The target was a DUF4154 domain-containing protein from Holophagaceae: MRFTRFALPCLLSVLPLAGGELPVEAQAKFIKILAISAGSPGRLACNDPAVMAQLAKMGFTHDPAAKVAWAANEGEVRSLKAPGRLIICGKLELLMAGGSAAIVDESGKPSIYLSMLNLSNTGVTLSDAVLKIAKRL

The starting binder was a nanobody, numbered here sequentially along its chain: EVQLVESGGGLVQAGESLRLSCAASGSTLKISEMGWYRQPPGKQREGVAAILSSGRTIYAESVKGRFAISKANAKNTVYLQMNSLRPEDTAVYYCKVKVGDVDYWGQGTQVTVSS

This is the structural model for those sequences.
Amino acid sequence: MRFTRFALPCLLSVLPLAGGELPVEAQAKFIKILAISAGSPGRLACNDPAVMAQLAKMGFTHDPAAKVAWAANEGEVRSLKAPGRLIICGKLELLMAGGSAAIVDESGKPSIYLSMLNLSNTGVTLSDAVLKIAKRL
Amino acid sequence: EVQLVESGGGLVQAGESLRLSCAASGSTLKISEMGWYRQPPGKQREGVAAILSSGRTIYAESVKGRFAISKANAKNTVYLQMNSLRPEDTAVYYCKVKVGDVDYWGQGTQVTVSS
Repeated sequence: MRFTRFALPCLLSVLPLAGGELPVEAQAKFIKILAISAGSPGRLACNDPAVMAQLAKMGFTHDPAAKVAWAANEGEVRSLKAPGRLIICGKLELLMAGGSAAIVDESGKPSIYLSMLNLSNTGVTLSDAVLKIAKRL
Repeated sequence: EVQLVESGGGLVQAGESLRLSCAASGSTLKISEMGWYRQPPGKQREGVAAILSSGRTIYAESVKGRFAISKANAKNTVYLQMNSLRPEDTAVYYCKVKVGDVDYWGQGTQVTVSS
């Protein structure tokens, strides 16, 4: 007989706190929805190779001058900031740093959060469909 | 109509603590989110801390580990405990509450941290 009964600790320590990140494929689907809503179909500024690879499958091209950008961290939120640019993030905390929208995993379900303060500062208008499904912060 | 009463601001020395309070009142309040924002001199208003409808708290990186947001649901009150204050924390602090789809803002309380 064996004693393989000690394999439980890993499962108990995995909690998605502080606005967990979506898998990159799901992330890209919501980035596409937001980019189209913002009037930037097929184009965004994105320096994350994994995210960009998924978006390329959906017909998106990296454009450093696009109206929409993906920021992976606080430094990118600041460096990608530009007049009229919507900044999409994968963490809620980045909305505090100036991100316009965050796409997060909430208890196994994807959610879109909008910082209404930061969104208004961009002057970007999102579609009514997005505004209805997004949570406003 | 929702009314917000902020208190607890003032002048303190660097390293000291302050506790801000914001009490929301009005008929039939169903507050989904509560938060604290600040406007430093000459800068845009920025986020400090929030409690989301899920109960999750989020913080600006610059205050994480020093500030703590909490609430007393029975009182419709949100608090901001500010420890280890720095001169760069000097700002007008605003509370915000969300009722339905509408944001309500307090009139602000000044926090000044001298070196």

The site centred on the target's hydrophobic helix residues Leu92, Met96 and Leu117. Binder framework residues Tyr37 and Arg45 rested on Leu117, and Ala60 on Met96. From the binder's CDR2, Arg56 met Leu92, while Ile58 spanned Leu92 and Met96. No experiment supports the structures or binding outcomes here; all were computed.

## Positions 54 and 59

Arginine in place of Ser54 with phenylalanine in place of Tyr59, both in CDR2, was predicted to preserve affinity. Position 54 found no lasting partner before or after, and either ring at 59 only grazed target Glu93 and Met96. Neither edit was kept.

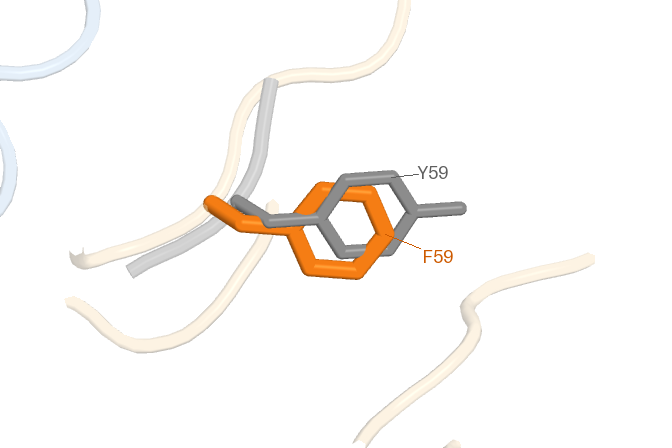
Phenylalanine in place of Tyr59, old side chain gray and new orange, with no target residue (blue in other close-ups) near enough to draw. Each close-up shows one of several predicted models, with close polar atoms joined by dashes; the text counts only contacts that most of the models share.

## Positions 56 and 59

With tyrosine in place of Arg56 and tryptophan in place of Tyr59, the modelled variant behaved much like the starting design. Position 56 traded target Leu92 for Ala18, while the larger ring at 59 remained peripheral. The starting design stayed.

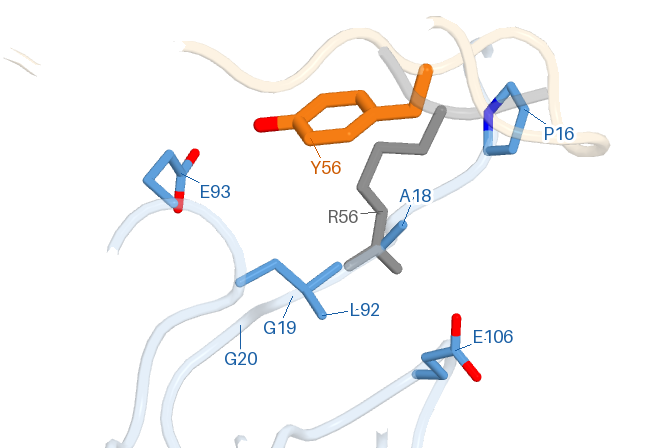
Tyrosine in place of Arg56, with target Ala18, Leu92 and Glu93.

## Position 59

Lysine in place of Tyr59 gave the target a tighter predicted partner and was carried forward. Like tyrosine, lysine only brushed target Glu93 and Met96, so direct contacts did not explain the gain. Longer-range attraction to the negative Glu93 may have helped.

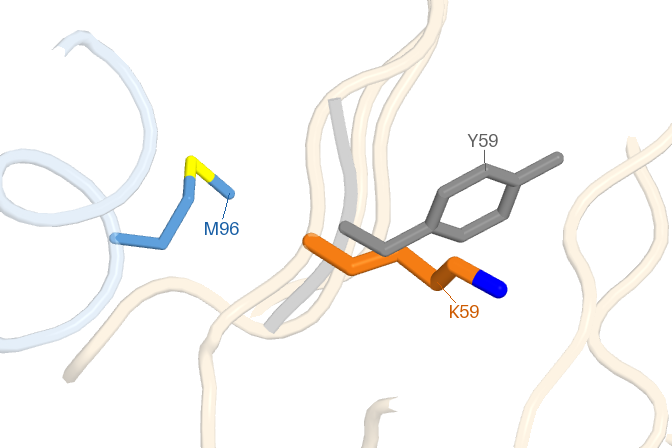
Lysine in place of Tyr59, with target Met96.

## Positions 52 and 56

Between the best design so far and a variant with aspartate in place of Leu52 and lysine in place of Arg56, the former was predicted to bind far better. In CDR2, Leu52 had skimmed target Leu92, Tyr113 and Leu137, while Arg56 had met target Leu92 and formed a salt bridge with Glu93. The variant could not be placed reliably. A carboxylate beside hydrophobic residues was a plausible cause, although neither edit was tested alone.

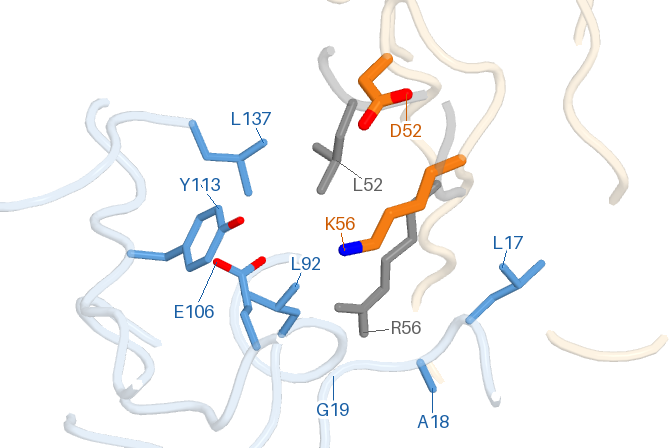
Aspartate in place of Leu52 and lysine in place of Arg56, overlaid on the earlier pose, with target Leu92, Glu106, Tyr113 and Leu137.

## Positions 98 and 103

Arginine in place of Lys98 with glutamate in place of Asp103, both in CDR3, was computed to be favorable, and both were kept. Arg98 pressed against target Arg136 despite their like charges, where lysine had only grazed it. Unlike aspartate, Glu103 just reached target Met116, Leu117 and Leu137. Binder Leu52 also settled against target Tyr113, and binder Lys96 hydrogen-bonded to the backbone of Leu137, the target's last residue. Both edits conserved charge, suggesting that reach or shape mattered.

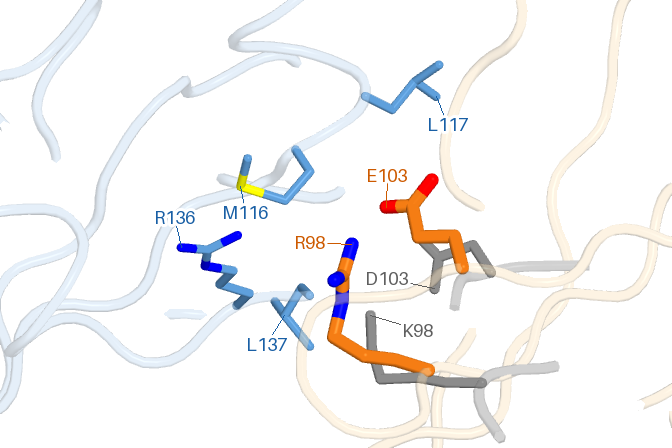
Arginine in place of Lys98 and glutamate in place of Asp103, with target Met116, Leu117, Arg136 and Leu137.

## Position 59 again

With histidine in place of Lys59, the target was expected to be bound about as well as before. The faint contacts with target Glu93 and Met96 persisted, so a full positive charge seemed dispensable in this background. Lysine stayed.

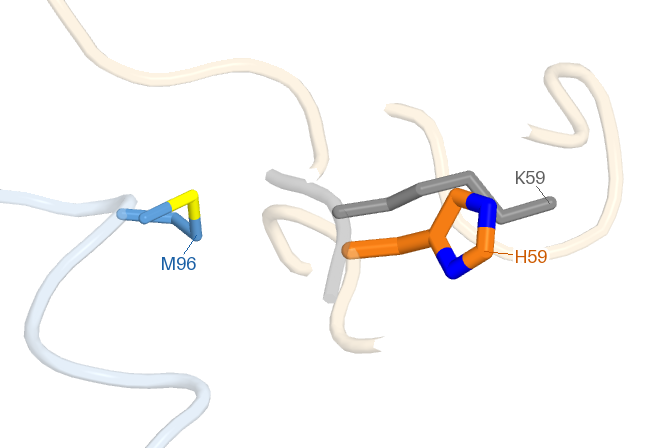
Histidine in place of Lys59, with target Met96.

## Positions 33 and 98

Valine in place of Glu33, in CDR1, with threonine in place of Arg98 was predicted to enhance affinity, and both were carried forward. Threonine kept the contact with target Arg136 without the opposing positive charge, plausibly relieving repulsion. Valine touched target Leu137 more lightly than glutamate had. Binder Tyr37 gained a hydrogen bond to that residue's backbone, and binder Glu103 settled on target Met116, although binder Leu52 loosened its contacts. Credit could not be divided between the edits.

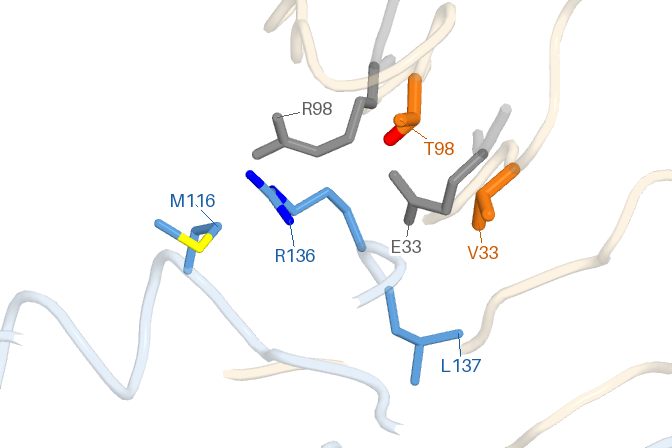
Valine in place of Glu33 and threonine in place of Arg98, with target Met116, Arg136 and Leu137.

## Positions 52 and 96

The variant with methionine in place of Leu52 and tyrosine in place of CDR3's Lys96 behaved as a weaker binder in the model and was dropped. Methionine lay more closely against target Leu92 and Tyr113, while tyrosine kept the backbone bond to target Leu137 and added packing. Binder Ile58 shifted from target Met96 to Leu137. With several contacts gained, the loss had no clear explanation.

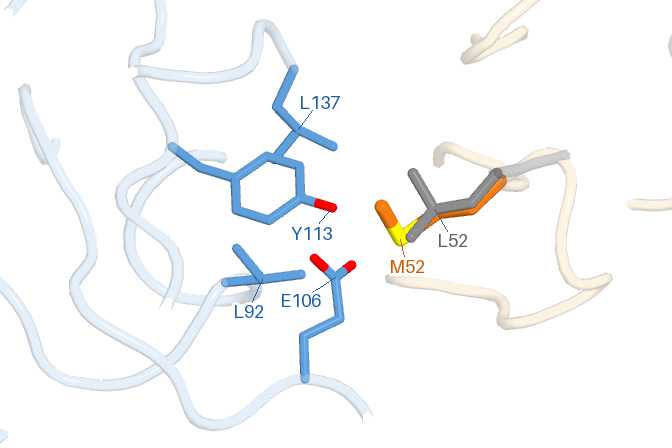
Methionine in place of Leu52, with target Leu92, Glu106, Tyr113 and Leu137.

## Positions 52 and 98

Of the best design so far and a variant with phenylalanine in place of Leu52 and asparagine in place of Thr98, neither was clearly the better predicted binder. The ring turned light touches on target Leu92, Tyr113 and Leu137 into close packing. Asparagine exchanged packing against target Arg136 for a hydrogen bond to its backbone. Binder Arg56 left target Leu92, perhaps offsetting any gain. Both edits were set aside.

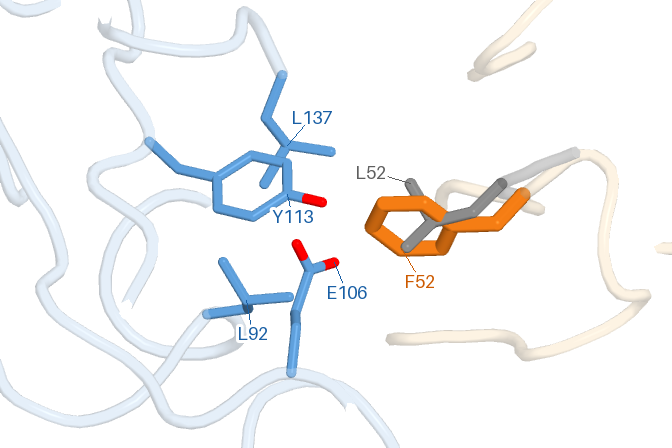
Phenylalanine in place of Leu52, with target Leu92, Glu106, Tyr113 and Leu137.

## Positions 56 and 101

Alanine in place of Arg56 with glutamate in place of CDR3's Asp101 had little computed effect and was not kept. Position 56 gave up target Leu92 and the Glu93 salt bridge for target Pro16, Leu17 and Ala18. The longer acid at 101 lay against target Arg136, which may have compensated.

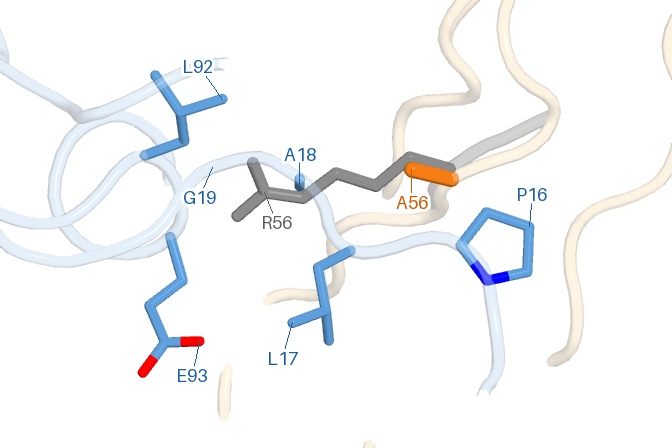
Alanine in place of Arg56, with target Pro16, Leu17, Ala18, Leu92 and Glu93.

## Positions 58 and 96

With arginine in place of Ile58 and asparagine in place of Lys96, the target was predicted to be bound far worse than by the best design so far. Ile58 had covered target Leu92, Glu93 and Met96, and Lys96 had bonded to the backbone of target Leu137. No dependable arrangement emerged for the variant. A bulky charge on a largely hydrophobic patch, a shortened hydrogen-bond donor, or both could have been responsible.

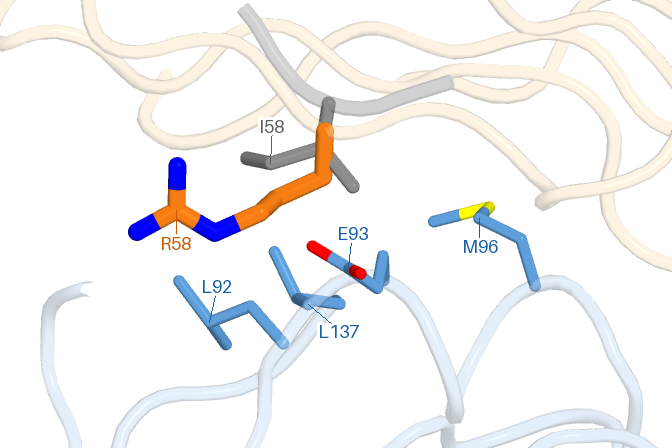
Arginine in place of Ile58, with target Leu92, Glu93, Met96 and Leu137.

## Positions 52 and 103

Alanine in place of Leu52 with glutamine in place of Glu103 was predicted to reduce affinity greatly. Alanine lost leucine's light contacts, whereas glutamine held target Met116 and added a backbone bond to Leu137. Binder Tyr37 lost its hydrogen bond, Arg56 its salt bridge and Thr98 its packing. Removing bulk at 52 may have unsettled the interface, but the glutamine could not be excluded as a cause. Both were discarded.

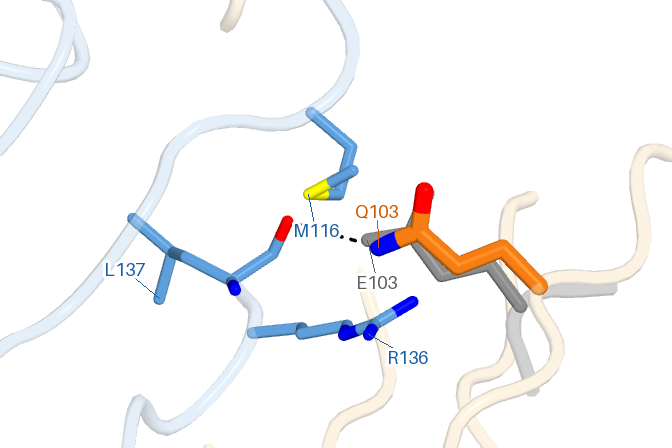
Glutamine in place of Glu103, with target Met116, Arg136 and Leu137.

## Position 101

The variant with serine in place of Asp101 was modelled as equivalent to the best design so far. Either residue only skimmed target Arg136, suggesting that the charge contributed little. Aspartate stayed.

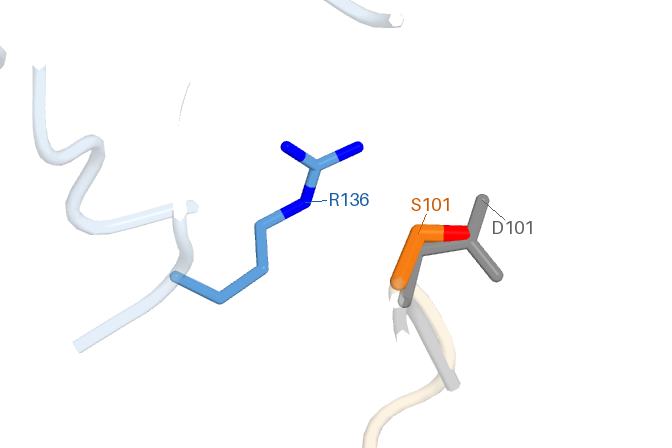
Serine in place of Asp101, with target Arg136.

## Position 102

Threonine in place of Val102, in CDR3, gave the target an essentially unchanged predicted partner. Neither side chain engaged the target steadily, and binder Ile58 moved from target Met96 to Leu137 without evident cost. Valine was retained.

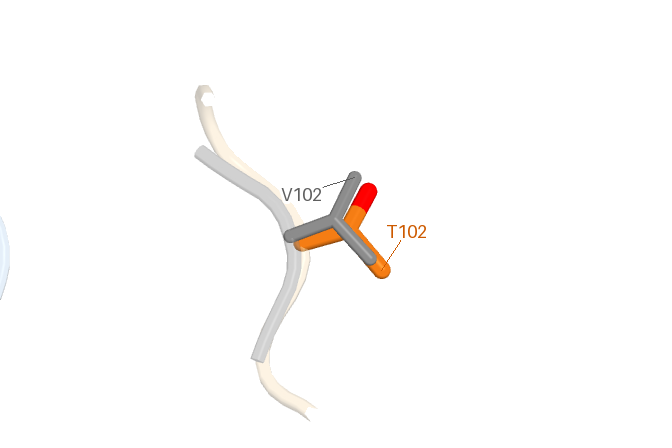
Threonine in place of Val102, with no target residue near enough to draw.

## Positions 59 and 101

Between the best design so far and a variant with valine in place of Lys59 and glycine in place of Asp101, the prediction favored neither. The new residues still only brushed target Glu93 and Arg136, respectively, although binder Ala50 gained contact with target Leu137. Neither edit was adopted.

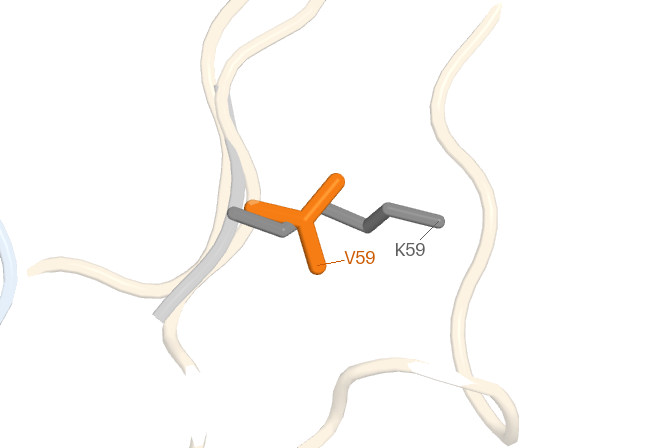
Valine in place of Lys59, with no target residue near enough to draw.

## What the target favored

The overall best design carried Val33, Lys59, Thr98 and Glu103 and was predicted to bind far better than the start: EVQLVESGGGLVQAGESLRLSCAASGSTLKISVMGWYRQPPGKQREGVAAILSSGRTIKAESVKGRFAISKANAKNTVYLQMNSLRPEDTAVYYCKVTVGDVEYWGQGTQVTVSS

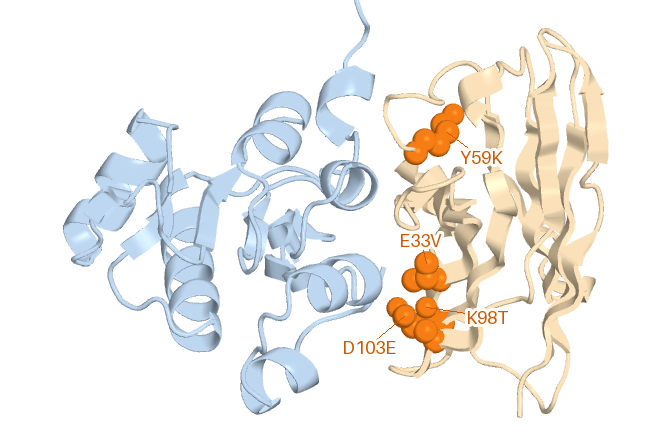
The final complex, target pale blue and binder pale orange, with side chains that differ from the start as orange spheres.

The predictions favored a binder that covered the target's hydrophobic helix residues and held its C-terminal end. Binder Ile58 supplied hydrophobic packing against target Leu92 and Met96, and binder Tyr37 and Arg45 covered target Leu117. Binder Arg56 bridged to target Glu93 but appeared replaceable. The binder's hydrogen-bond donors Tyr37 and Lys96 held the backbone of target Leu137, its uncharged Thr98 met target Arg136, and its long Glu103 reached target Met116.

Binder positions 59, 101 and 102 were tolerant, while 52 seemed to need hydrophobic bulk. The edits to avoid, each seen only in a pair, were aspartate or alanine at 52, arginine at 58, and tyrosine or asparagine in place of Lys96.